Engineer: The target is a NusG-like N-terminal domain-containing protein from Verrucomicrobiota: MIAMSAPTDEMTDPDVPQWYCLRSQPKHEHIAAAQLRRSMGIEVFCPRVRIQKNTRTGLKWFVESLFPNYLFARFPLRAHHAQVRYSPGISGLVRFGDRFATVSDPAIAELLAFIGPDEVRTMAYQLTTGDDVEIVAGPLRGQHGVVTGLHAAKERVRILLEFLGQTREIEVSLTAVFRQARTPAS

The starting design, a 67-residue minibinder, is: MKEIKEILEAAQEKAKKTGSTLSIEILELYGLQLADMEERGPEGLDEYAEKNFSKIKAALEFMEAEQ

A model of the two together, with the target as the first chain:
């Protein structure tokens, strides 16, 4: 009953190794990557980042997957699909319709160069009082201001800005602001 | 749901404007994951937002470092 006019074998070349996007079980990204490397000897990209987050007790360092619940592996689909799909820690391959998601070799190579050979990269400094910010979501999108306070536990930030000719201090979600480049002598 | 998509779109626009290849590629992978998580329904999108908003913001900071 498959559509007779559809190309049934041409979505990707299943005999050419390509980078596929894999879903993992929660918090099993690193374990699944190690298992794939050990048992199948295939190339796996499962990067982690060392990042600061605001907590109730101050700024703390965490090591997390750069892409939670996902990892990437390079293999020929036809030969290895079943072994990869049922590898410990893997919950599936990402697919949209009849096409499995792929990532180009150059894209993975560039990300590897950025992350480094240990696949762990320390990421940049987080938002602090005095930072210049742009609001990127919500009704004040496009406005600029200066951080005057942070409520890390509630992920809220107070910003001093000029709106309709008035200087106002507002509170918005931490997710709604992007830090702008720091001004040296400010 | 709507907020995280706006944030990712804003990040993608900024990366294109500055021309940072690294940031464009990182943010494209987050877009791929967002699309996959959306197909899992509302719980998937909430999970995506909770896990990734700080990393999307950090990717923008790397764009500044590349300037």
């Amino acid at each position: 009953m498959i559509a007779m006019s559809a190309p049934t074998d041409e979505m990707t070349d299943p005999d050419v190794p390509q980078w596929y996007c894999l879903r993992s079980q929660p918090k099993h990204e690193h374990i699944a990557a190690a298992q794939l490397r050990r048992s199948m000897g295939i190339e796996v990209f499962c990067p982690r980042v060392r990042i600061q987050k605001n907590t109730r007790t101050g700024l703390k360092w965490f090591v997390e997957s750069l892409f939670p619940n996902y990892l990437f592996a390079r293999f020929p689909l036809r030969a290895h699909h079943a072994q990869v799909r049922y590898s410990p820690g893997i919950s599936g391959l990402v697919r949209f319709g009849d096409r499995f998601a792929t990532v180009s070799d150059p894209a993975i190579a560039e990300l590897l160069a950025f992350i480094g050979p240990d696949e762990v990269r320390t990421m940049a400094y987080q938002l602090t009082t005095g930072d210049d910010v742009e609001i990127v979501a919500g009704p004040l999108r496009g406005q600029h201001g200066v951080v005057t306070g942070l409520h890390a536990a509630k992920e809220r930030v107070r910003i001093l800005l000029e709106f309709l000719g008035q200087t106002r201090e507002i509170e918005v979600s931490l997710t709604a602001v992007f830090r702008q480049a720091r001004t040296p002598a400010s | 749901m709507k907020e995280i998509k706006e944030i990712l779109e804003a990040a993608q626009e900024k990366a294109k404007k500055t021309g940072s290849t690294l940031s464009i590629e990182i943010l494209e992978l987050y877009g791929l994951q967002l699309a996959d998580m959306e197909e899992r329904g509302p719980e998937g999108l909430d999970e995506y937002a909770e896990k990734n908003f700080s990393k999307i913001k950090a990717a923008l900071e790397f764009m500044e470092a590349e300037q």

Where do they meet?

Analyst: The binder's first helix lies against the target's Ala137 and Phe178. Its second covers a largely nonpolar surface around Phe67, Tyr70, Phe96 and Leu111, and its third runs past Leu66, Met123 and Arg179. Every structure and binding outcome here is a prediction from modeled complexes, not a measurement.

Engineer: The first step is p.Lys57Tyr + p.Glu64Tyr. The binder's Lys57 hydrogen-bonds to the target backbone at Leu174 and Val177 and touches Phe178, while its Glu64 pairs with Arg179. Is the binder predicted to bind better?

Analyst: No, about the same is predicted, so the start remains the baseline. Tyr57 rests against the target's Tyr125 and Phe178, and Tyr64 hydrogen-bonds to Arg179's backbone. New packing may offset the lost polar contacts.

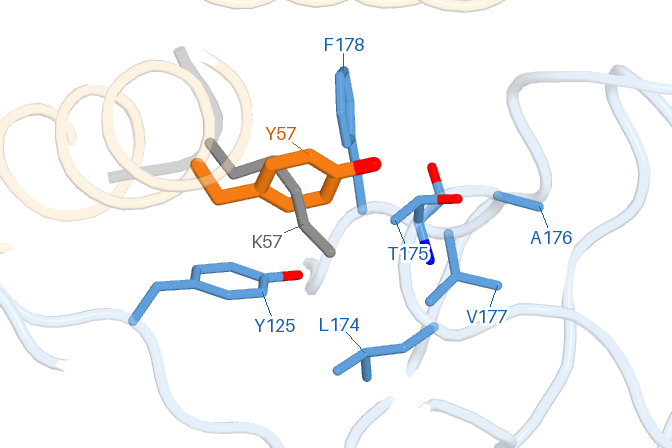
The p.Lys57Tyr swap near Tyr125, Leu174, Val177 and Phe178, with the old side chain gray, the new one orange and target residues blue. Dashes in these pictures mark polar contacts in a single prediction; some don't hold up in repeat predictions, and the text doesn't count them.

Engineer: Is p.Glu64Asp favorable? It shortens the binder side chain that reaches the target's Arg179 and Ala181.

Analyst: It is predicted to be neutral. Asp64 keeps no lasting contact with the target, so that salt bridge seems to contribute little.

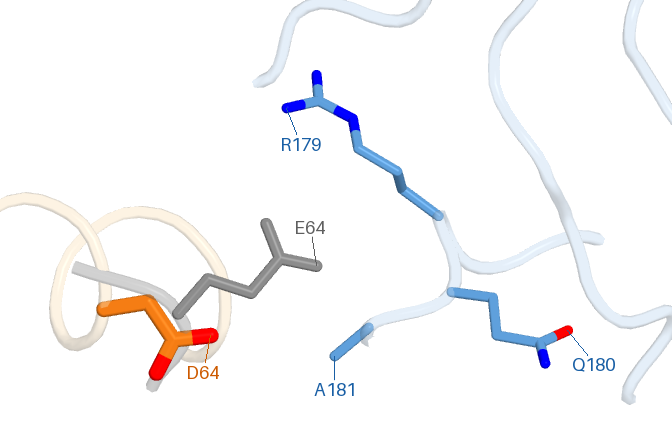
The p.Glu64Asp swap beside the target's Arg179, Gln180 and Ala181.

Engineer: How would predicted binding shift with p.Leu22Arg + p.Asp36Tyr? The binder's Leu22 touches the target's Phe114. Its Asp36 pairs with Arg23, hydrogen-bonds to Tyr70 and lies against Val94 and Phe96.

Analyst: It is expected to weaken sharply, and the binder finds no reliable placement. A bulky, uncharged tyrosine could disrupt Asp36's polar network, but this step can't separate the swaps.

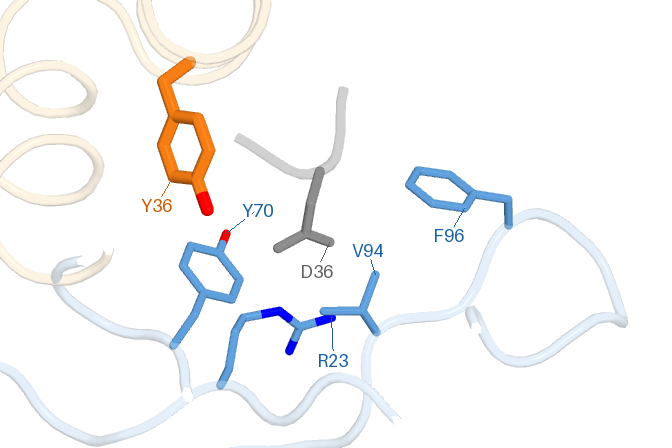
The p.Asp36Tyr swap overlaid on the baseline pose, among the target's Arg23, Tyr70, Val94 and Phe96.

Engineer: Next is p.Leu22Arg + p.Tyr30Phe. The binder's Leu22 again starts against the target's Phe114, and its Tyr30 touches Phe67 and hydrogen-bonds to Leu66's backbone. Is this variant predicted to bind more tightly than the baseline?

Analyst: Yes, it is predicted to, and both swaps enter the baseline. Arg22 keeps the Phe114 contact and adds a salt bridge to the target's Glu110, while Phe30 only grazes Phe67. Arginine suits a nonpolar surface beside an acid, though either swap could supply the gain. This also points to Tyr36 as the previous step's problem.

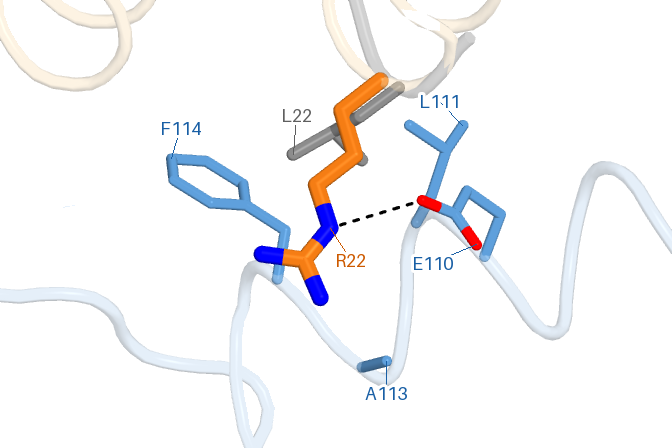
The p.Leu22Arg swap beside the target's Glu110, Leu111 and Phe114.

Engineer: Does p.Ile7Ala + p.Phe30Ile strengthen the modeled hold? The binder's Ile7 nestles against the target's Ala137, Thr175 and Phe178, and its Phe30 skims Phe67.

Analyst: No, predicted binding gets much weaker. Ile30 still skims Phe67, but Ala7 loses steady contact. The binder shifts, and its first helix gives up contacts with the target's Val136, Arg141 and Phe178. Lost bulk at position 7 is the likelier cause.

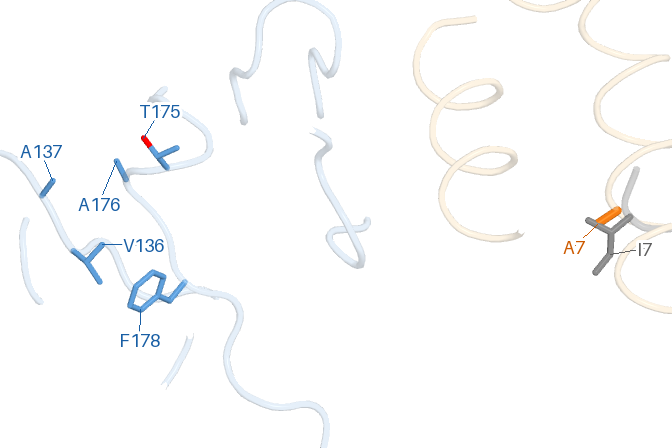
The p.Ile7Ala swap near the target's Ala137, Thr175 and Phe178.

Engineer: The binder's Leu32 sits against the target's Cys21, Phe96 and Ala101, and its Phe62 against Phe114, Arg121 and Met123. Is it expected to bind better with p.Leu32Glu + p.Phe62Glu?

Analyst: No, the prediction is far worse, with no dependable arrangement of the complex. Both swaps put charge against greasy side chains, which is probably costly at one position or both.

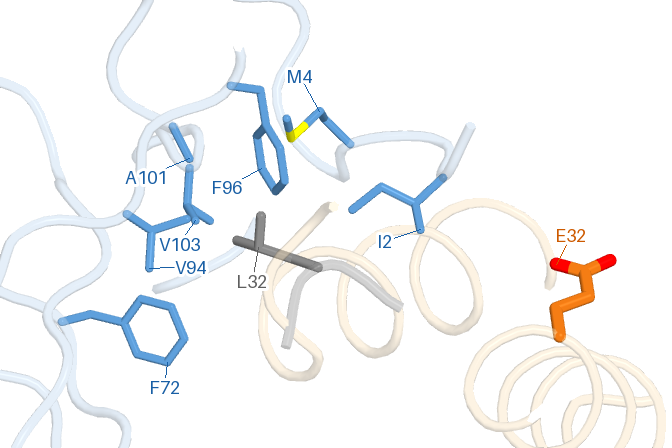
The p.Leu32Glu swap overlaid on the baseline pose, near the target's Phe72, Phe96, Ala101 and Val103.

Engineer: Would you call p.Glu61Tyr favorable? In the baseline, the binder's Glu61 only brushes the target's Tyr125, Leu127 and Arg179.

Analyst: Neither favorable nor harmful, as modeled. Tyr61 reaches the target's Ala124, while small contacts come and go elsewhere. This position seems peripheral.

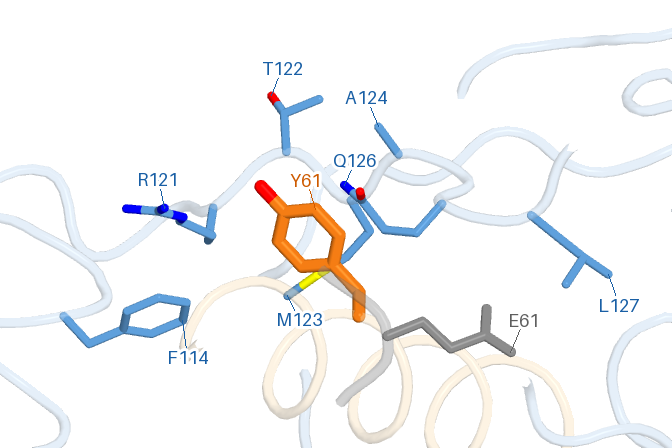
The p.Glu61Tyr swap near the target's Met123, Ala124, Gln126 and Leu127.

Engineer: The binder's Arg40 lies against the target's Arg23, like charge beside like. How would p.Arg40Glu shift computed binding?

Analyst: It is not expected to shift, so Arg40 stays. Glu40 does form a salt bridge with Arg23. Perhaps water screens the pair, or the binder's Asp36 already satisfies that arginine.

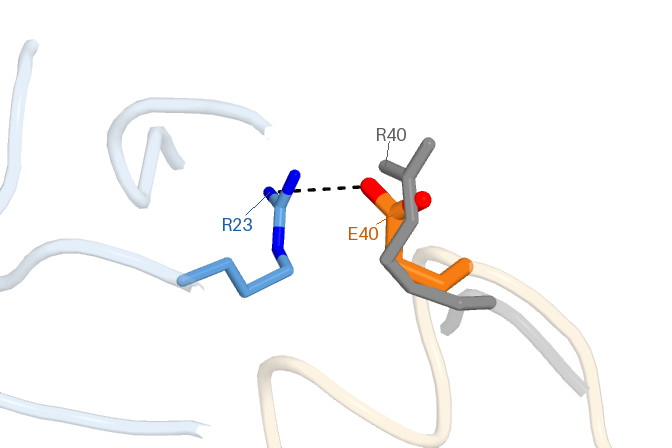
The p.Arg40Glu swap beside the target's Arg23.

Engineer: Is the p.Arg22Ala + p.Gln33Lys variant predicted to bind more tightly than the baseline? The binder's Arg22 engages the target's Glu110 and Phe114. Its Gln33 touches Phe67 and Tyr70 and hydrogen-bonds to Pro68's backbone.

Analyst: No, computed binding is weaker. Ala22 keeps Phe114 but loses the salt bridge. Lys33 retains Tyr70 and the hydrogen bond, but leaves Phe67. Either loss could matter, as could the new charge beside aromatic rings.

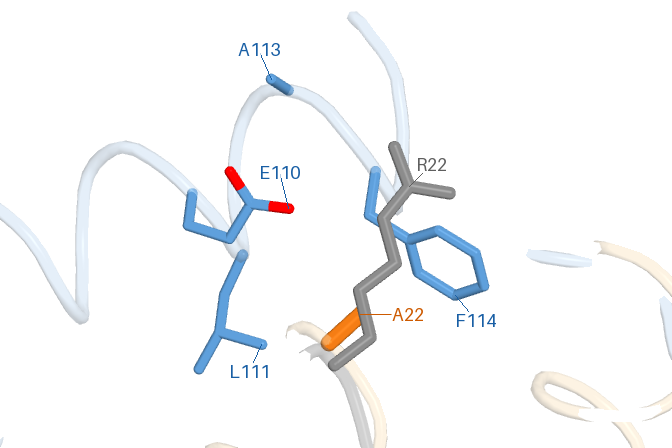
The p.Arg22Ala swap near the target's Glu110 and Phe114.

Engineer: The binder's Glu3 grazes the target's Ala137 and Ala176, and its Ala11 rests on Phe178. Does p.Glu3Thr + p.Ala11Gly strengthen the predicted hold?

Analyst: No, it is expected to weaken. Neither new residue keeps steady contact, the binder moves, and its Ile7 comes off the target's Thr175 and Phe178. Glycine removes a packing methyl group and tends to loosen helices, so it may be responsible, though it isn't isolated.

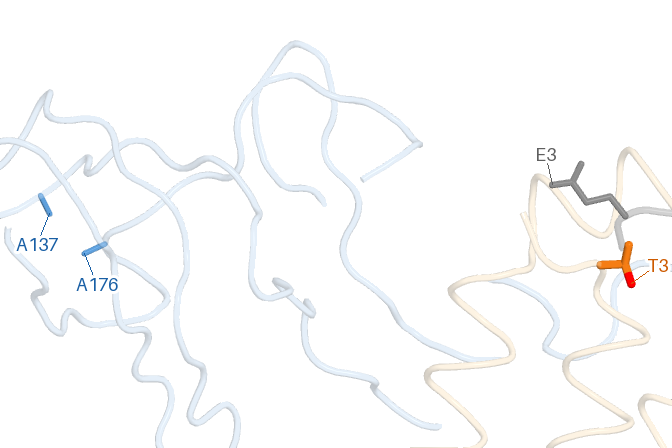
The p.Glu3Thr swap near the target's Ala137 and Ala176.

Engineer: Does the binder do better with p.Arg22Ala + p.Phe62Glu? Its Arg22 pairs with the target's Glu110 and shares Phe114 with its Phe62, which also meets Arg121 and Met123.

Analyst: No, predicted binding is about the same. Ala22 hardly reaches the target. Glu62 stays against Phe114 and Met123, forms a salt bridge with Arg121 and hydrogen-bonds to the backbone of Ala124 and Tyr125. Position 62 can apparently accept charge, which implicates Glu32 in the earlier collapse. Either Ala22 costs little or Glu62 compensates.

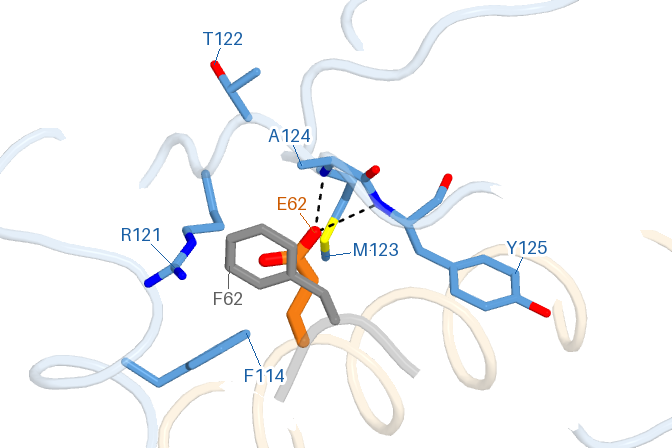
The p.Phe62Glu swap near the target's Phe114, Arg121, Met123, Ala124 and Tyr125.

Engineer: Is p.Phe62Gln favorable? It replaces that same binder ring against the target's Phe114, Arg121 and Met123.

Analyst: Yes, it is predicted to be favorable, and it joins the baseline. Gln62 touches only Phe114, so the contacts don't explain the gain. A flexible polar side chain may simply fit this spot more comfortably than a rigid ring.

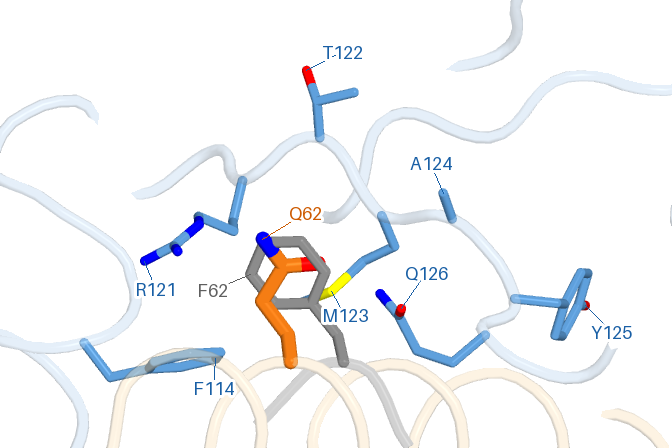
The p.Phe62Gln swap near the target's Phe114, Arg121 and Met123.

Engineer: How would modeled binding shift with p.Asp36Leu + p.Glu39Leu? The binder's Asp36 bonds with the target's Arg23 and Tyr70, while its Glu39 just skirts Arg95 and Phe96.

Analyst: It is predicted to weaken drastically, and no convincing complex emerges. Leucine is close to aspartate in size but can make neither polar bond. Together with the tyrosine variant, this suggests Asp36's chemistry matters, although neither step changes it alone.

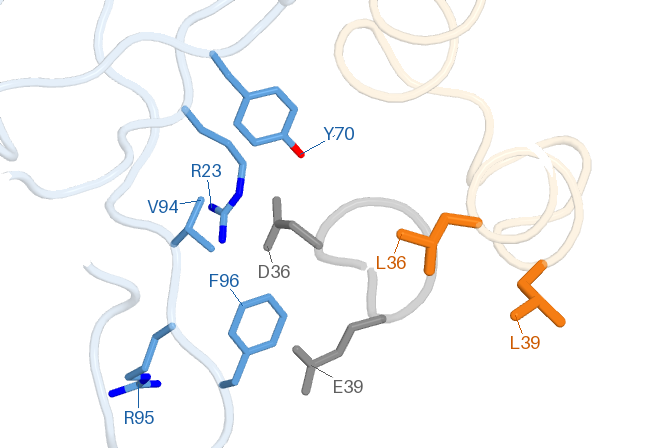
The p.Asp36Leu + p.Glu39Leu swaps overlaid on the baseline pose, near the target's Arg23, Tyr70, Arg95 and Phe96.

Engineer: Is the p.Lys14Arg + p.Lys55Leu variant expected to bind more tightly than the baseline? The binder's Lys14 barely reaches the target's Arg179. Its Lys55 lies against Val49 and Leu66 and pairs with the target's Glu64.

Analyst: No, modeled binding is essentially unchanged. Arg14 touches Phe178 and hydrogen-bonds to Arg179's backbone, while Leu55 only leans on the target's Glu64. A gain and a loss may cancel, or both may be minor.

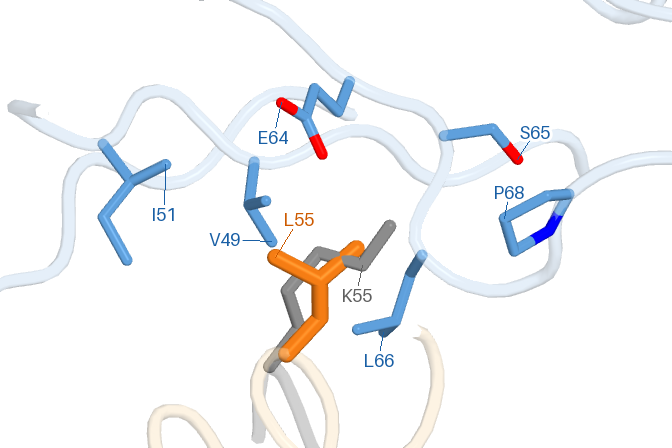
The p.Lys55Leu swap near the target's Val49, Glu64 and Leu66.

Engineer: Does p.Lys14Arg alone strengthen the computed hold, given the binder's faint Lys14 contact with the target's Arg179?

Analyst: No, predicted binding stays roughly where it was. Arg14 again bonds to Arg179's backbone, while a few contacts around the target's Pro68, Asn69 and Tyr70 drop away. Both swaps in the previous step therefore look minor.

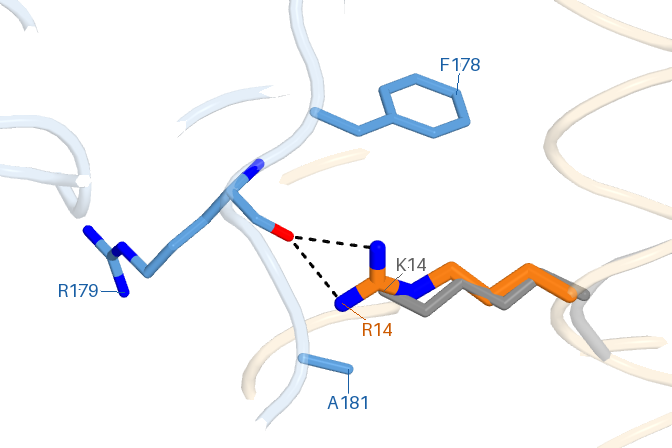
The p.Lys14Arg swap near the target's Phe178 and Arg179.

Engineer: Which design is best overall?

Analyst: The one carrying p.Leu22Arg + p.Tyr30Phe + p.Phe62Gln, predicted to bind far better than the start, with a confidently modeled interface: MKEIKEILEAAQEKAKKTGSTRSIEILELFGLQLADMEERGPEGLDEYAEKNFSKIKAALEQMEAEQ

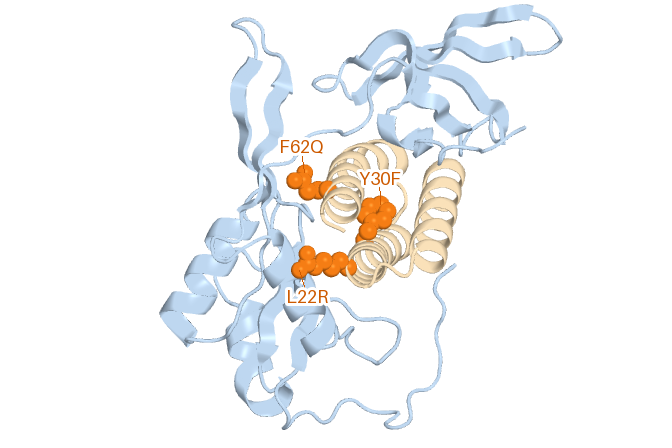
The whole final complex, with the target pale blue, the binder pale orange and the changed side chains as orange spheres.

Engineer: So what does this target want from a binder?

Analyst: The predictions favor nonpolar side chains on its greasy patches: the binder's Ile7 and Ala11 against the target's Phe178, and Leu32 against Cys21, Phe96 and Ala101. They favor an aspartate at binder position 36, bonding to the target's Arg23 and Tyr70, and perhaps glutamine at 33. Those preferences all rest on paired swaps. Arginine at 22, reaching the target's Glu110 and Phe114, helps in combination with Phe30, and glutamine at 62 is the only gain isolated.

They argue against shrinking the first helix's packing residues, putting charge at 32, or making 36 aromatic or greasy. The swaps at binder positions 14, 40, 55, 57, 61 and 64 change little, so an extra salt bridge or hydrogen bond there need not improve predicted binding.